Redesigning an antibody Fv against a DUF2283 protein

Our target is a DUF2283 domain-containing protein from Nocardioidaceae: MTYDSEANAAYVYLIDSIAPGQVASTQVADIPLDMASINVDFDADDRVLGIEILGVDRILRAETVDAAQDITGHD

Our starting binder is this antibody Fv: VH: EVQLVESGGGLVQPGGSLRLSCAASGYNFTDLVLNWVRQAPGKGLEWVGWIDAGTGETTYAADFKRRFTFSLDTSKSTAYLQMNSLRAEDTAVYYCAKDVTRLSTGQSPRPVWGQGTLVTVSS VL: DIQMTQSPSSLSASVGDRVTITCSASQDISKYLNWYQQKPGKAPKVLIYFGKILLSGVPSRFSGSGSGTDFTLTISSLQPEDFATYYCQQDYSDPYTFGQGTKVEIK

Modelled complex:
């Protein structure tokens, strides 16, 4: 799992890496979250590529975030 | 840390030309999609277009397509906006900006805006 | 092109007031809606993306809601530093159009 503290966002990869253009669709979880979102990315064959977690400070435990690879300001 | 710095604004006569620069730092430049946005004095924000610094692909809002051209100098981590046949209505502060990106690409999703550069088109 | 309509165009409010700004899209934009704050002589600053996600460092008195065509920015208790112009922008499809802006002034 990667994490960016400035964007308040995390990503759980279900494959080793995601190539540009590989995400064909994104489904937003129908959950009444306040200022947070859970989104699932699919390839063109409707296979799950990964899970995007927005509003990390609202919905992830600190220990989960601490275990993530921090990519804040990554370049 | 990511930064975008615009330059090249100034006073130009109607019908003239001007090239704006957007210098990027703190990023892998070829990973960026850079937007140009302008704001006329006392007016709202207007999207001009974007350039993909990796592929060179461009998109322009219809009003600018014939007069404005984006380009890159990858060795300087800089994008350019070439403005031709300038009119008084082109008077504005011009911003370059990185939009929100997908964390799935391994990049920071955080949007970044430069400070802007003023272009004045006046006789 | 997707047209973005903000309401109101301006408002006057006192420190401590609850302020609500609305933004309507001419077609469904899902949750691809950003909110900006701009102070005079400064570049716009993104407060909220994806309809309701606060960027780091944005005070918790700011909140966003909505999906599809109707979106709301709320400031729960207005502070002196919040007097600014606010813009919505869709990033669903290019051209990435902005609302006309809402000026929040001190009463």
């Amino acid at each position: 799992m990667t994490y960016d503290s400035e964007a308040n966002a995390a990503y759980v990869y279900l494959i080793d890496s995601i190539a540009p253009g590989q995400v064909a669709s994104t489904q937003v979880a129908d959950i009444p979250l306040d200022m947070a979102s859970i989104n699932v990315d699919f390839d063109a064959d409707d296979r799950v590529l990964g899970i995007e977690i927005l509003g990390v400070d609202r919905i992830l435990r600190a220990e989960t975030v601490d275990a993530a690879q921090d990519i804040t300001g990554h370049d | 840390e990511v930064q975008l710095v615009e330059s090249g604004g100034g006073l130009v006569q109607p019908g003239g030309s001007l090239r704006l620069s957007c210098a990027a730092s703190g990023y892998n430049f070829t990973d960026l999609v850079l937007n140009w946005v302008r704001q006329a004095p006392g007016k709202g924000l207007e999207w001009v277009g974007w350039i993909d610094a990796g592929t060179g692909e461009t998109t322009y809002a219809a009003d600018f397509k014939r007069r404005f051209t984006f380009s890159l100098d990858t060795s300087k981590s800089t994008a350019y906006l070439q403005m031709n046949s300038l009119r008084a209505e082109d008077t504005a502060v011009y911003y370059c900006a990185k939009d929100v990106t997908r964390l799935s690409t391994g990049q920071s999703p955080r949007p970044v805006w430069g400070q802007g550069t003023l272009v004045t088109v006046s006789s | 092109d997707i047209q973005m309509t903000q309401s109101p165009s301006s408002l006057s409010a006192s420190v401590g007031d609850r302020v609500t700004i609305t933004c309507s899209a001419s077609q469904d934009i899902s949750k691809y809606l950003n909110w900006y704050q701009q102070k005079p002589g400064k570049a716009p600053k993104v407060l909220i993306y994806f309809g309701k996600i606060l960027l780091s460092g944005v005070p918790s008195r700011f909140s966003g809601s909505g999906s599809g065509t109707d979106f709301t920015l709320t400031i729960s208790s207005l502070q002196p530093e919040d007097f600014a112009t606010y813009y919505c922008q869709q990033d669903y499809s290019d051209p990435y159009t902005f609302g006309q802006g809402t000026k929040v002034e001190i009463k």

I'll call its heavy and light chains HC and LC, each numbered sequentially. Every structure and outcome here is a computational prediction, and none comes from an assay.

The site consists of target strands and neighbouring loops. CDR-H3 lies against the target's Asp4 to Tyr13 stretch, with HC Arg102 reaching to target Thr26, Asp41 and Glu52. CDR-L2 and nearby framework residues cover target Ala7, Val28, Met35 and Leu54, while CDR-H1 meets the target's last residue, Asp75. Each mutant is made from the best design so far and compared with it.

1. We begin in CDR-H3 with HC p.Leu103Met, which is predicted to boost binding. Leucine rests against target Ala9, Ala10, Tyr11 and Ile71. Methionine keeps those neighbours and also reaches target Thr2, Tyr3, Asp4 and Glu52, while its backbone gains a hydrogen bond to Glu52. A longer, unbranched side chain probably follows this surface more closely. We carry it forward.

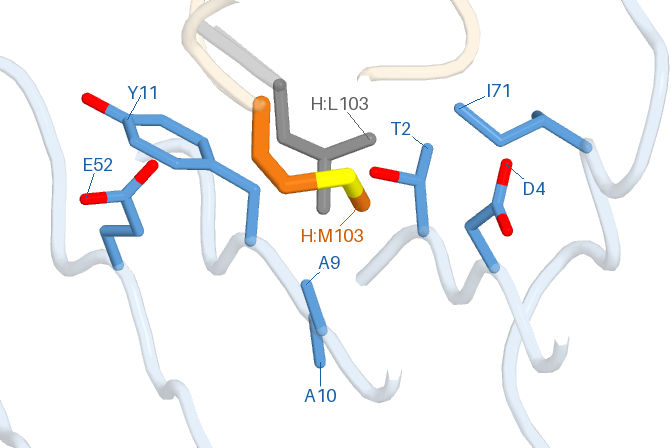
HC p.Leu103Met, with the old side chain in gray, the new one in orange, and target residues including Asp4, Tyr11 and Glu52 in blue. Here and below, any dashes link polar atoms that lie close in one sampled model; a bond that most other predictions lack is treated as absent in the text.

2. Next comes LC p.Ser30Thr in CDR-L1, and the modelled interface is essentially unchanged. Neither serine nor threonine makes a lasting contact with the target, so the added methyl group apparently has nothing to work with. Serine stays.

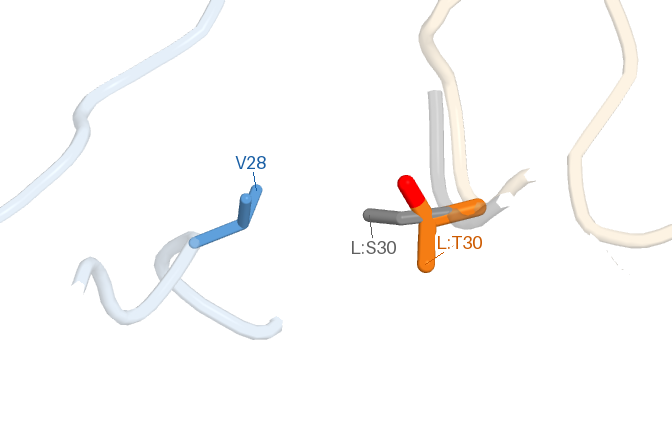
LC p.Ser30Thr, shown with target Val28.

3. In CDR-H1, HC p.Gly26Leu is predicted to be harmless, though without benefit. Glycine only grazes target Asp75, and the much larger leucine does no more. Hydrophobic bulk at this edge finds no new partner, and we keep glycine.

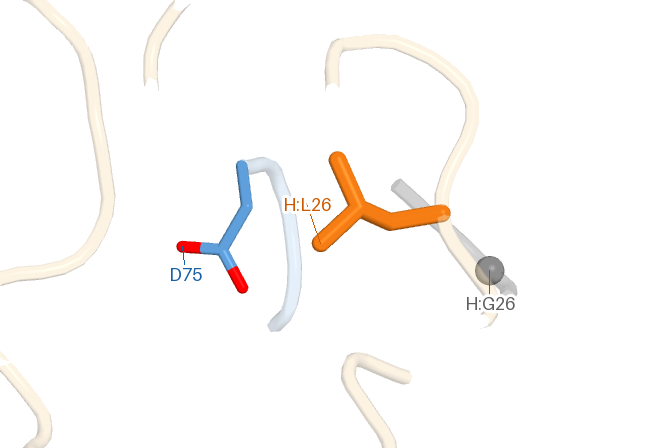
HC p.Gly26Leu, shown with target Asp75.

4. Back in CDR-H3, HC p.Pro109Leu is predicted to diminish binding. Proline sits against target Asp4 and Ala7. Leucine still touches Ala7 and trades the Asp4 packing for a backbone hydrogen bond, but LC Tyr49 loses its own packing against target Ala7. The bigger side chain may crowd this spot, where both antibody chains converge. We drop it.

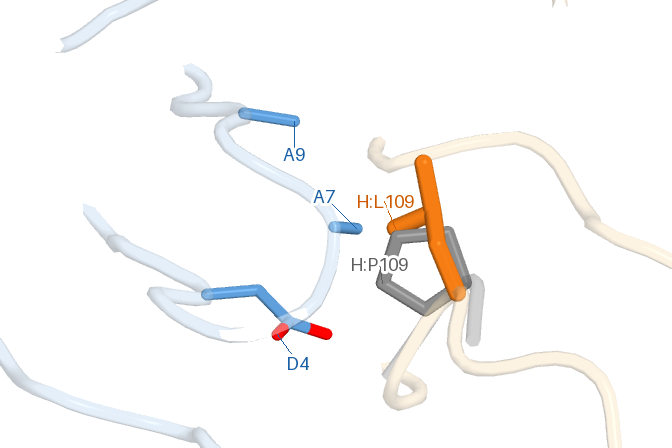
HC p.Pro109Leu beside target Asp4, Ala7 and Ala9.

5. Now take two CDR-H3 replacements together, HC p.Ser104Phe and HC p.Arg110Ala. The modelled interface improves. Phenylalanine keeps serine's contact with target Tyr11 and its backbone hydrogen bond to Tyr13, and extends to the hydrophobic Ile18 and Val23. Alanine gives up arginine's salt bridge to target Glu6 but touches both Glu6 and Ala7. Covering the hydrophobic patch is a plausible source of the gain, although we cannot separate the replacements. Both go forward.

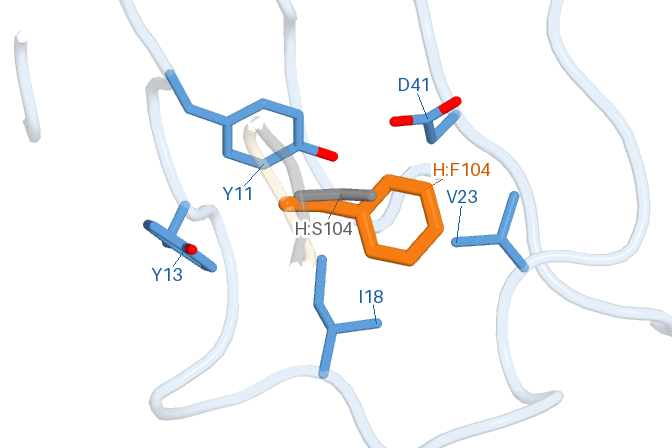
HC p.Ser104Phe among target Tyr11, Tyr13, Ile18 and Val23.

6. With LC p.Lys31Phe in CDR-L1, the mutant is expected to be a stronger binder. Old and new side chains both lie against target Val28, so the contacts alone don't explain the difference. Perhaps an aromatic ring suits a nonpolar valine better than a charged lysine does. Phenylalanine joins the best design so far.

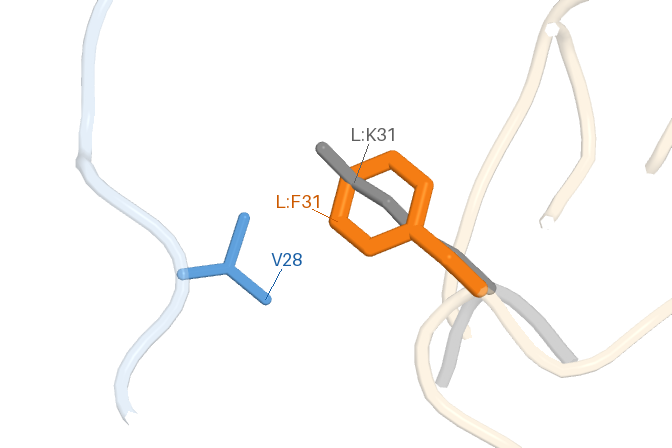
LC p.Lys31Phe next to target Val28.

7. Moving to CDR-L2, LC p.Leu54Met is predicted to be tolerated, with no real gain. Methionine does what leucine does, touching target Met35 and hydrogen bonding through its backbone to target Asn8. Leucine remains.

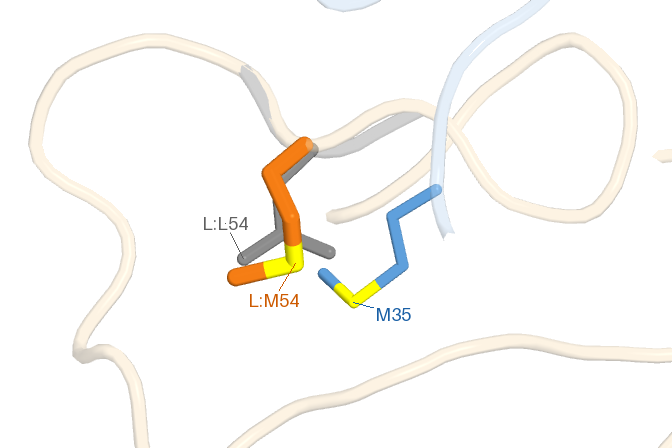
LC p.Leu54Met next to target Met35.

8. Combine HC p.Ser108His in CDR-H3 with LC p.Ile53Gln in CDR-L2, and the modelled interface deteriorates sharply. Histidine abandons serine's hydrogen bonds to target Asp4 and Asp75 and engages Glu52 instead. Glutamine still touches target Ala36 and Leu54, but now hydrogen bonds to the Gly55 backbone. The antibody shifts on the target, and HC Met103 loses target Thr2, Tyr3 and Asp4. The new polar contacts seem not to repay that disruption. Either replacement could be responsible, and we keep neither.

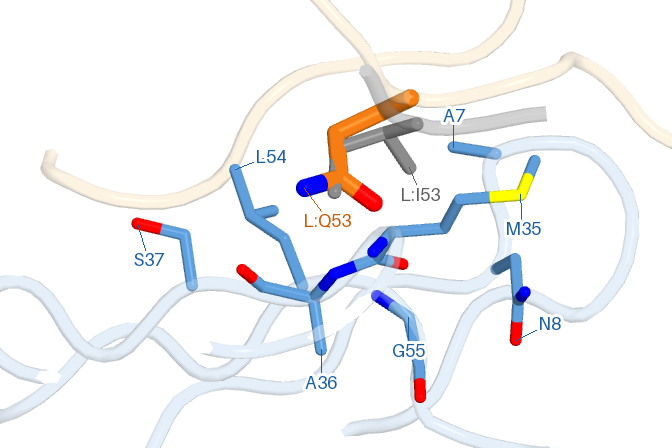
LC p.Ile53Gln with target residues including Ala36, Leu54 and Gly55.

9. The adjacent CDR-L2 replacements LC p.Leu54Tyr and LC p.Leu55Lys are predicted to be very damaging together. Tyrosine preserves the old contacts and adds a hydrogen bond to target Asp57. Lysine, however, leaves target Ala7 and merely brushes Glu6, and packing elsewhere is lost, including that of LC Ser63 against target Met35. A charge in place of the nonpolar Ala7 contact is my suspect, but it is not tested alone. We discard the pair.

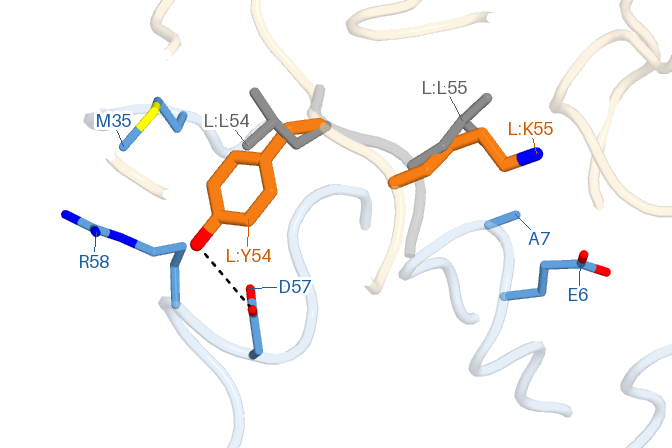
LC p.Leu54Tyr and LC p.Leu55Lys with target Glu6, Ala7, Met35 and Asp57.

10. At the framework position just before CDR-L2, LC p.Tyr49Gly is expected to give a much weaker binder. Tyrosine lies against target Ala7 and Leu54 and hydrogen bonds to the Ala7 backbone, and glycine does none of this. The antibody repositions, and HC Arg102 loses target Thr26 and Asp41. That suggests the tyrosine helps seat the whole Fv, and it stays.

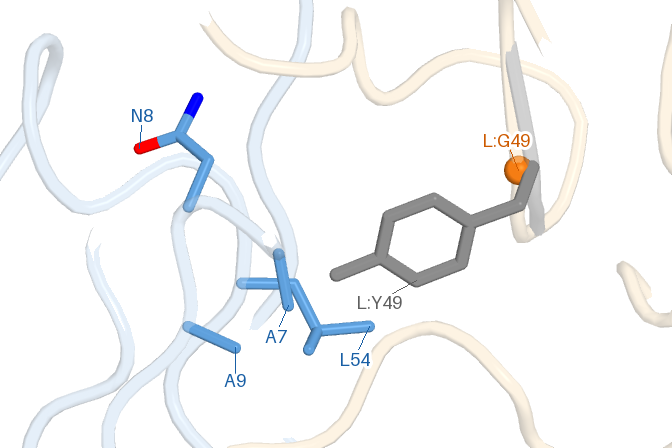
LC p.Tyr49Gly with target Ala7, Asn8, Ala9 and Leu54.

11. What about HC p.Phe104Arg in CDR-H3? It is predicted to be harmful. Arginine retains target Tyr11 and Val23, loses Ile18 and forms a salt bridge with Asp41. Meanwhile HC Arg102 loses its own bridge to that aspartate, along with its hydrogen bond to target Thr26. The arginines appear to compete for one partner, so the new bridge comes at the expense of an existing one. We keep phenylalanine.

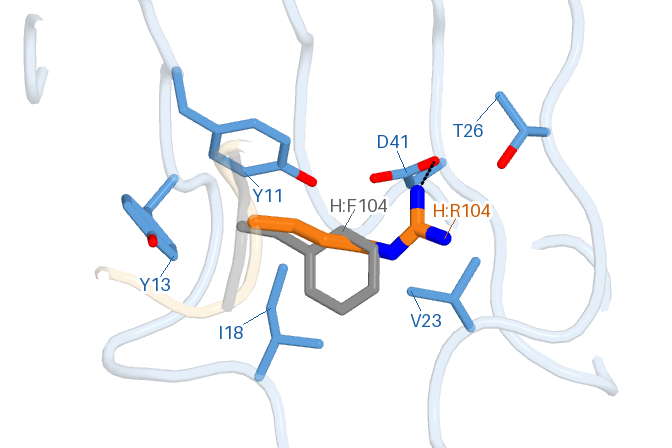
HC p.Phe104Arg among target Tyr11, Ile18, Val23, Thr26 and Asp41.

12. Pairing HC p.Phe104Ile with the CDR-L2 replacement LC p.Phe50Gln is predicted to diminish binding greatly. Isoleucine holds target Tyr11 and Ile18 but no longer reaches Val23. Glutamine keeps target Leu54 while giving up Val28, Ser37 and Asn39. Each position loses an aromatic ring and some packing, so both may contribute. Neither replacement is retained.

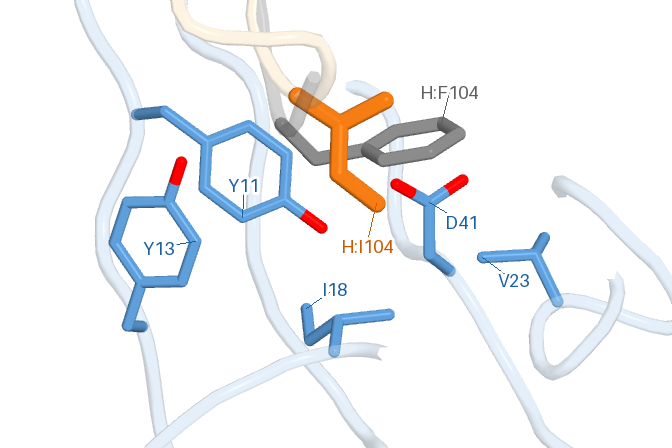
HC p.Phe104Ile among target Tyr11, Tyr13, Ile18 and Val23.

13. With LC p.Phe50Ser alone, the modelled interface deteriorates. Where the ring spans target Val28, Ser37, Asn39 and Leu54, serine hardly reaches even Leu54. This mutant isolates the position and suggests that it needs a broad, nonpolar face. Phenylalanine stays.

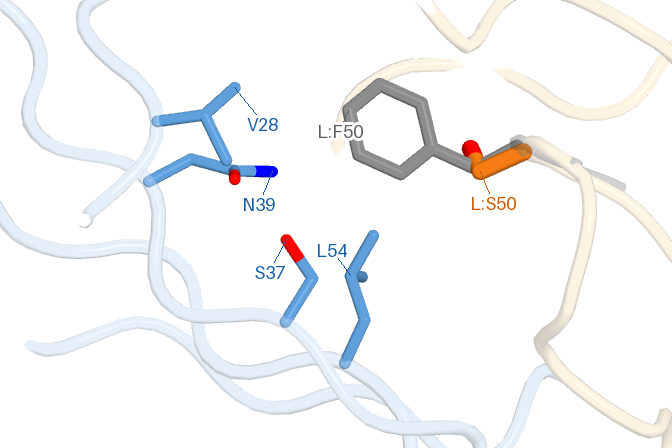
LC p.Phe50Ser facing target Val28, Ser37, Asn39 and Leu54.

14. Next, HC p.Met103Pro comes with LC p.Phe31Lys, and the mutant is expected to be a far weaker binder. Proline touches only target Tyr11 and Glu52, surrendering most of methionine's reach. The backbone hydrogen bond to Glu52 also goes, consistent with proline's lack of an amide hydrogen. Lysine still meets target Val28, but it reverses an earlier predicted gain, so we cannot blame proline alone. We drop both.

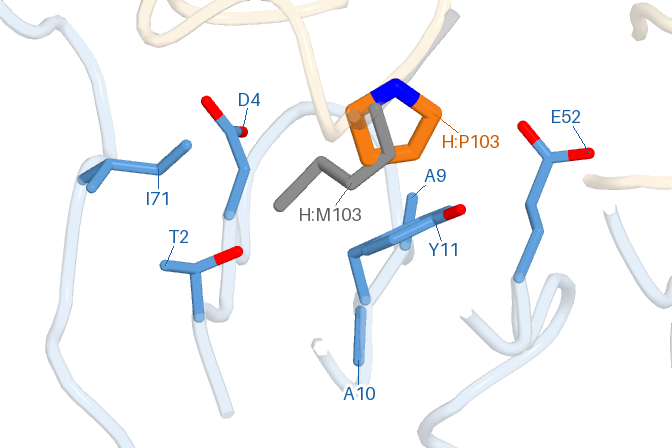
HC p.Met103Pro with target residues including Asp4, Tyr11, Glu52 and Ile71.

15. HC p.Tyr27Ile in CDR-H1 and HC p.Pro109Ala in CDR-H3 are together predicted to be advantageous. Isoleucine touches target Asp75, as tyrosine does. Alanine lets go of target Ala7 but stays against Asp4 and adds a backbone hydrogen bond to it. Elsewhere, HC Asn28 gains a backbone hydrogen bond to target Asp75, HC Ser108 trades its bond to target Asp4 for packing against Gly73, and HC Met103 loses target Thr2 and Ile71. Leucine at HC 109 makes the Asp4 bond too, yet fares worse, so any benefit there may depend on a small side chain. The credit belongs to the pair, and both go forward.

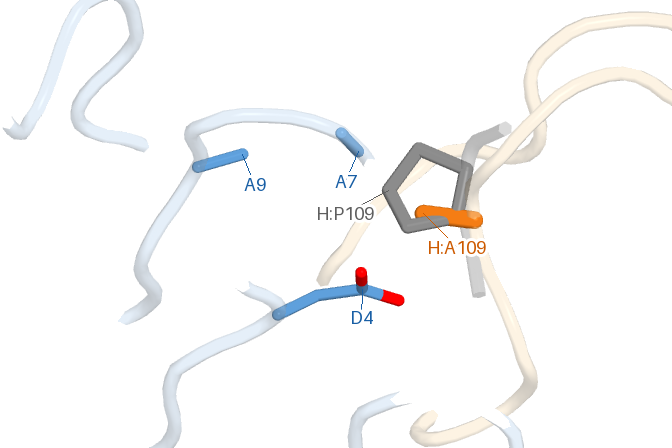
HC p.Pro109Ala beside target Asp4, Ala7 and Ala9.

16. In CDR-L2, LC p.Ile53Val leaves predicted binding about where it is. The shorter valine keeps target Leu54 and loses Ala36 and Gly55, which suggests those outer contacts count for little. With nothing gained, we retain isoleucine.

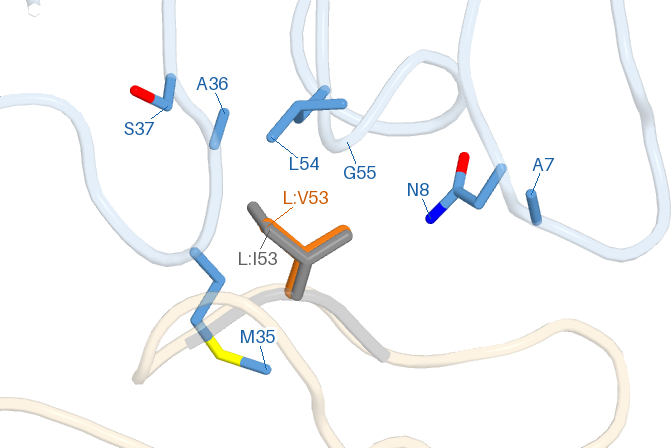
LC p.Ile53Val with target residues including Ala36, Leu54 and Gly55.

17. Next door, LC p.Leu54Asn is predicted to be harmless but no better. Packing against target Met35 disappears, as do the contacts of HC Ile27 and HC Asn28 with target Asp75. The backbone hydrogen bond to target Asn8 survives, as it does with every residue tried here, and it may matter more than the side chain. Leucine stays.

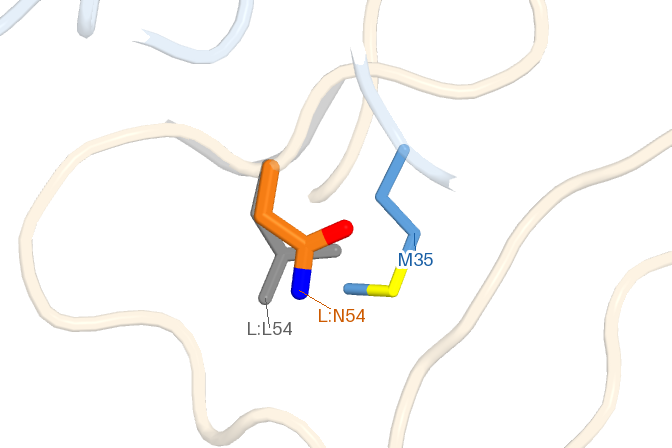
LC p.Leu54Asn, shown with target Met35.

18. At the start of CDR-L2, LC p.Tyr49Leu with LC p.Phe50His is predicted to be severely harmful. Leucine keeps no stable hold on target Ala7 or Leu54, and histidine only skims target Leu54, losing the rest of phenylalanine's patch. Further along, LC Ser56 loses its backbone hydrogen bond with target Glu6. Apparently an aliphatic chain and a smaller, more polar ring cannot stand in for this aromatic pair. We take neither.

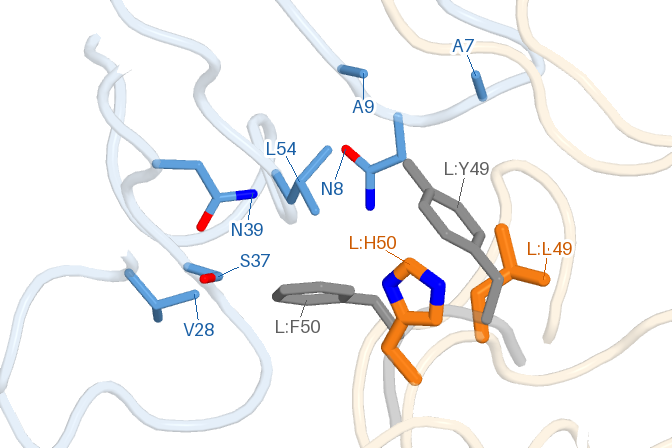
LC p.Tyr49Leu and LC p.Phe50His with target Ala7, Val28, Ser37, Asn39 and Leu54.

The best design overall is therefore mutant 15, carrying HC p.Tyr27Ile, p.Leu103Met, p.Ser104Phe, p.Pro109Ala and p.Arg110Ala, plus LC p.Lys31Phe. Its interface is modelled with confidence, and it is expected to be a much stronger binder than the starting Fv.

Here is its sequence: VH: EVQLVESGGGLVQPGGSLRLSCAASGINFTDLVLNWVRQAPGKGLEWVGWIDAGTGETTYAADFKRRFTFSLDTSKSTAYLQMNSLRAEDTAVYYCAKDVTRMFTGQSAAPVWGQGTLVTVSS VL: DIQMTQSPSSLSASVGDRVTITCSASQDISFYLNWYQQKPGKAPKVLIYFGKILLSGVPSRFSGSGSGTDFTLTISSLQPEDFATYYCQQDYSDPYTFGQGTKVEIK

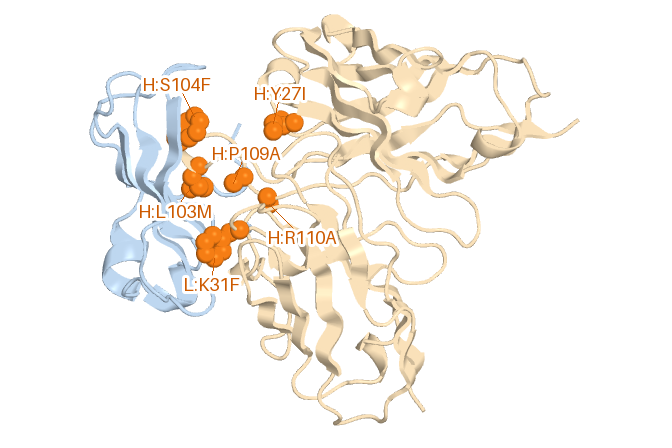
The whole final complex, with the target pale blue, the binder pale orange and side chains that differ from the start as orange spheres.

So what does this target want? In CDR-H3, the predictions favor a long, flexible, nonpolar side chain at HC 103, spreading over the target's N-terminal strands, and an aromatic ring at HC 104 against target Tyr11, Ile18 and Val23. Beside them, HC Arg102 pairs with target Asp41 and Glu52, although it is never itself replaced. Alanines at HC 109 and 110 and isoleucine at HC 27 also feature, each supported only as part of a pair.

On the light chain, the predictions favor aromatic coverage: LC Tyr49 over target Ala7 and Leu54, LC Phe50 across target Val28, Ser37, Asn39 and Leu54, and LC Phe31 on target Val28. Nonpolar residues look safest at LC 53 and 55, while LC 54 accepts methionine or asparagine, and the replacements at LC 30 and HC 26 make no difference.

They argue against shrinking LC Tyr49 or Phe50, putting leucine's bulk at HC 109, or giving HC Arg102 a rival at HC 104, and, less certainly, against proline at HC 103. Throughout, they favor preserving close packing over buying a new hydrogen bond or salt bridge at its expense.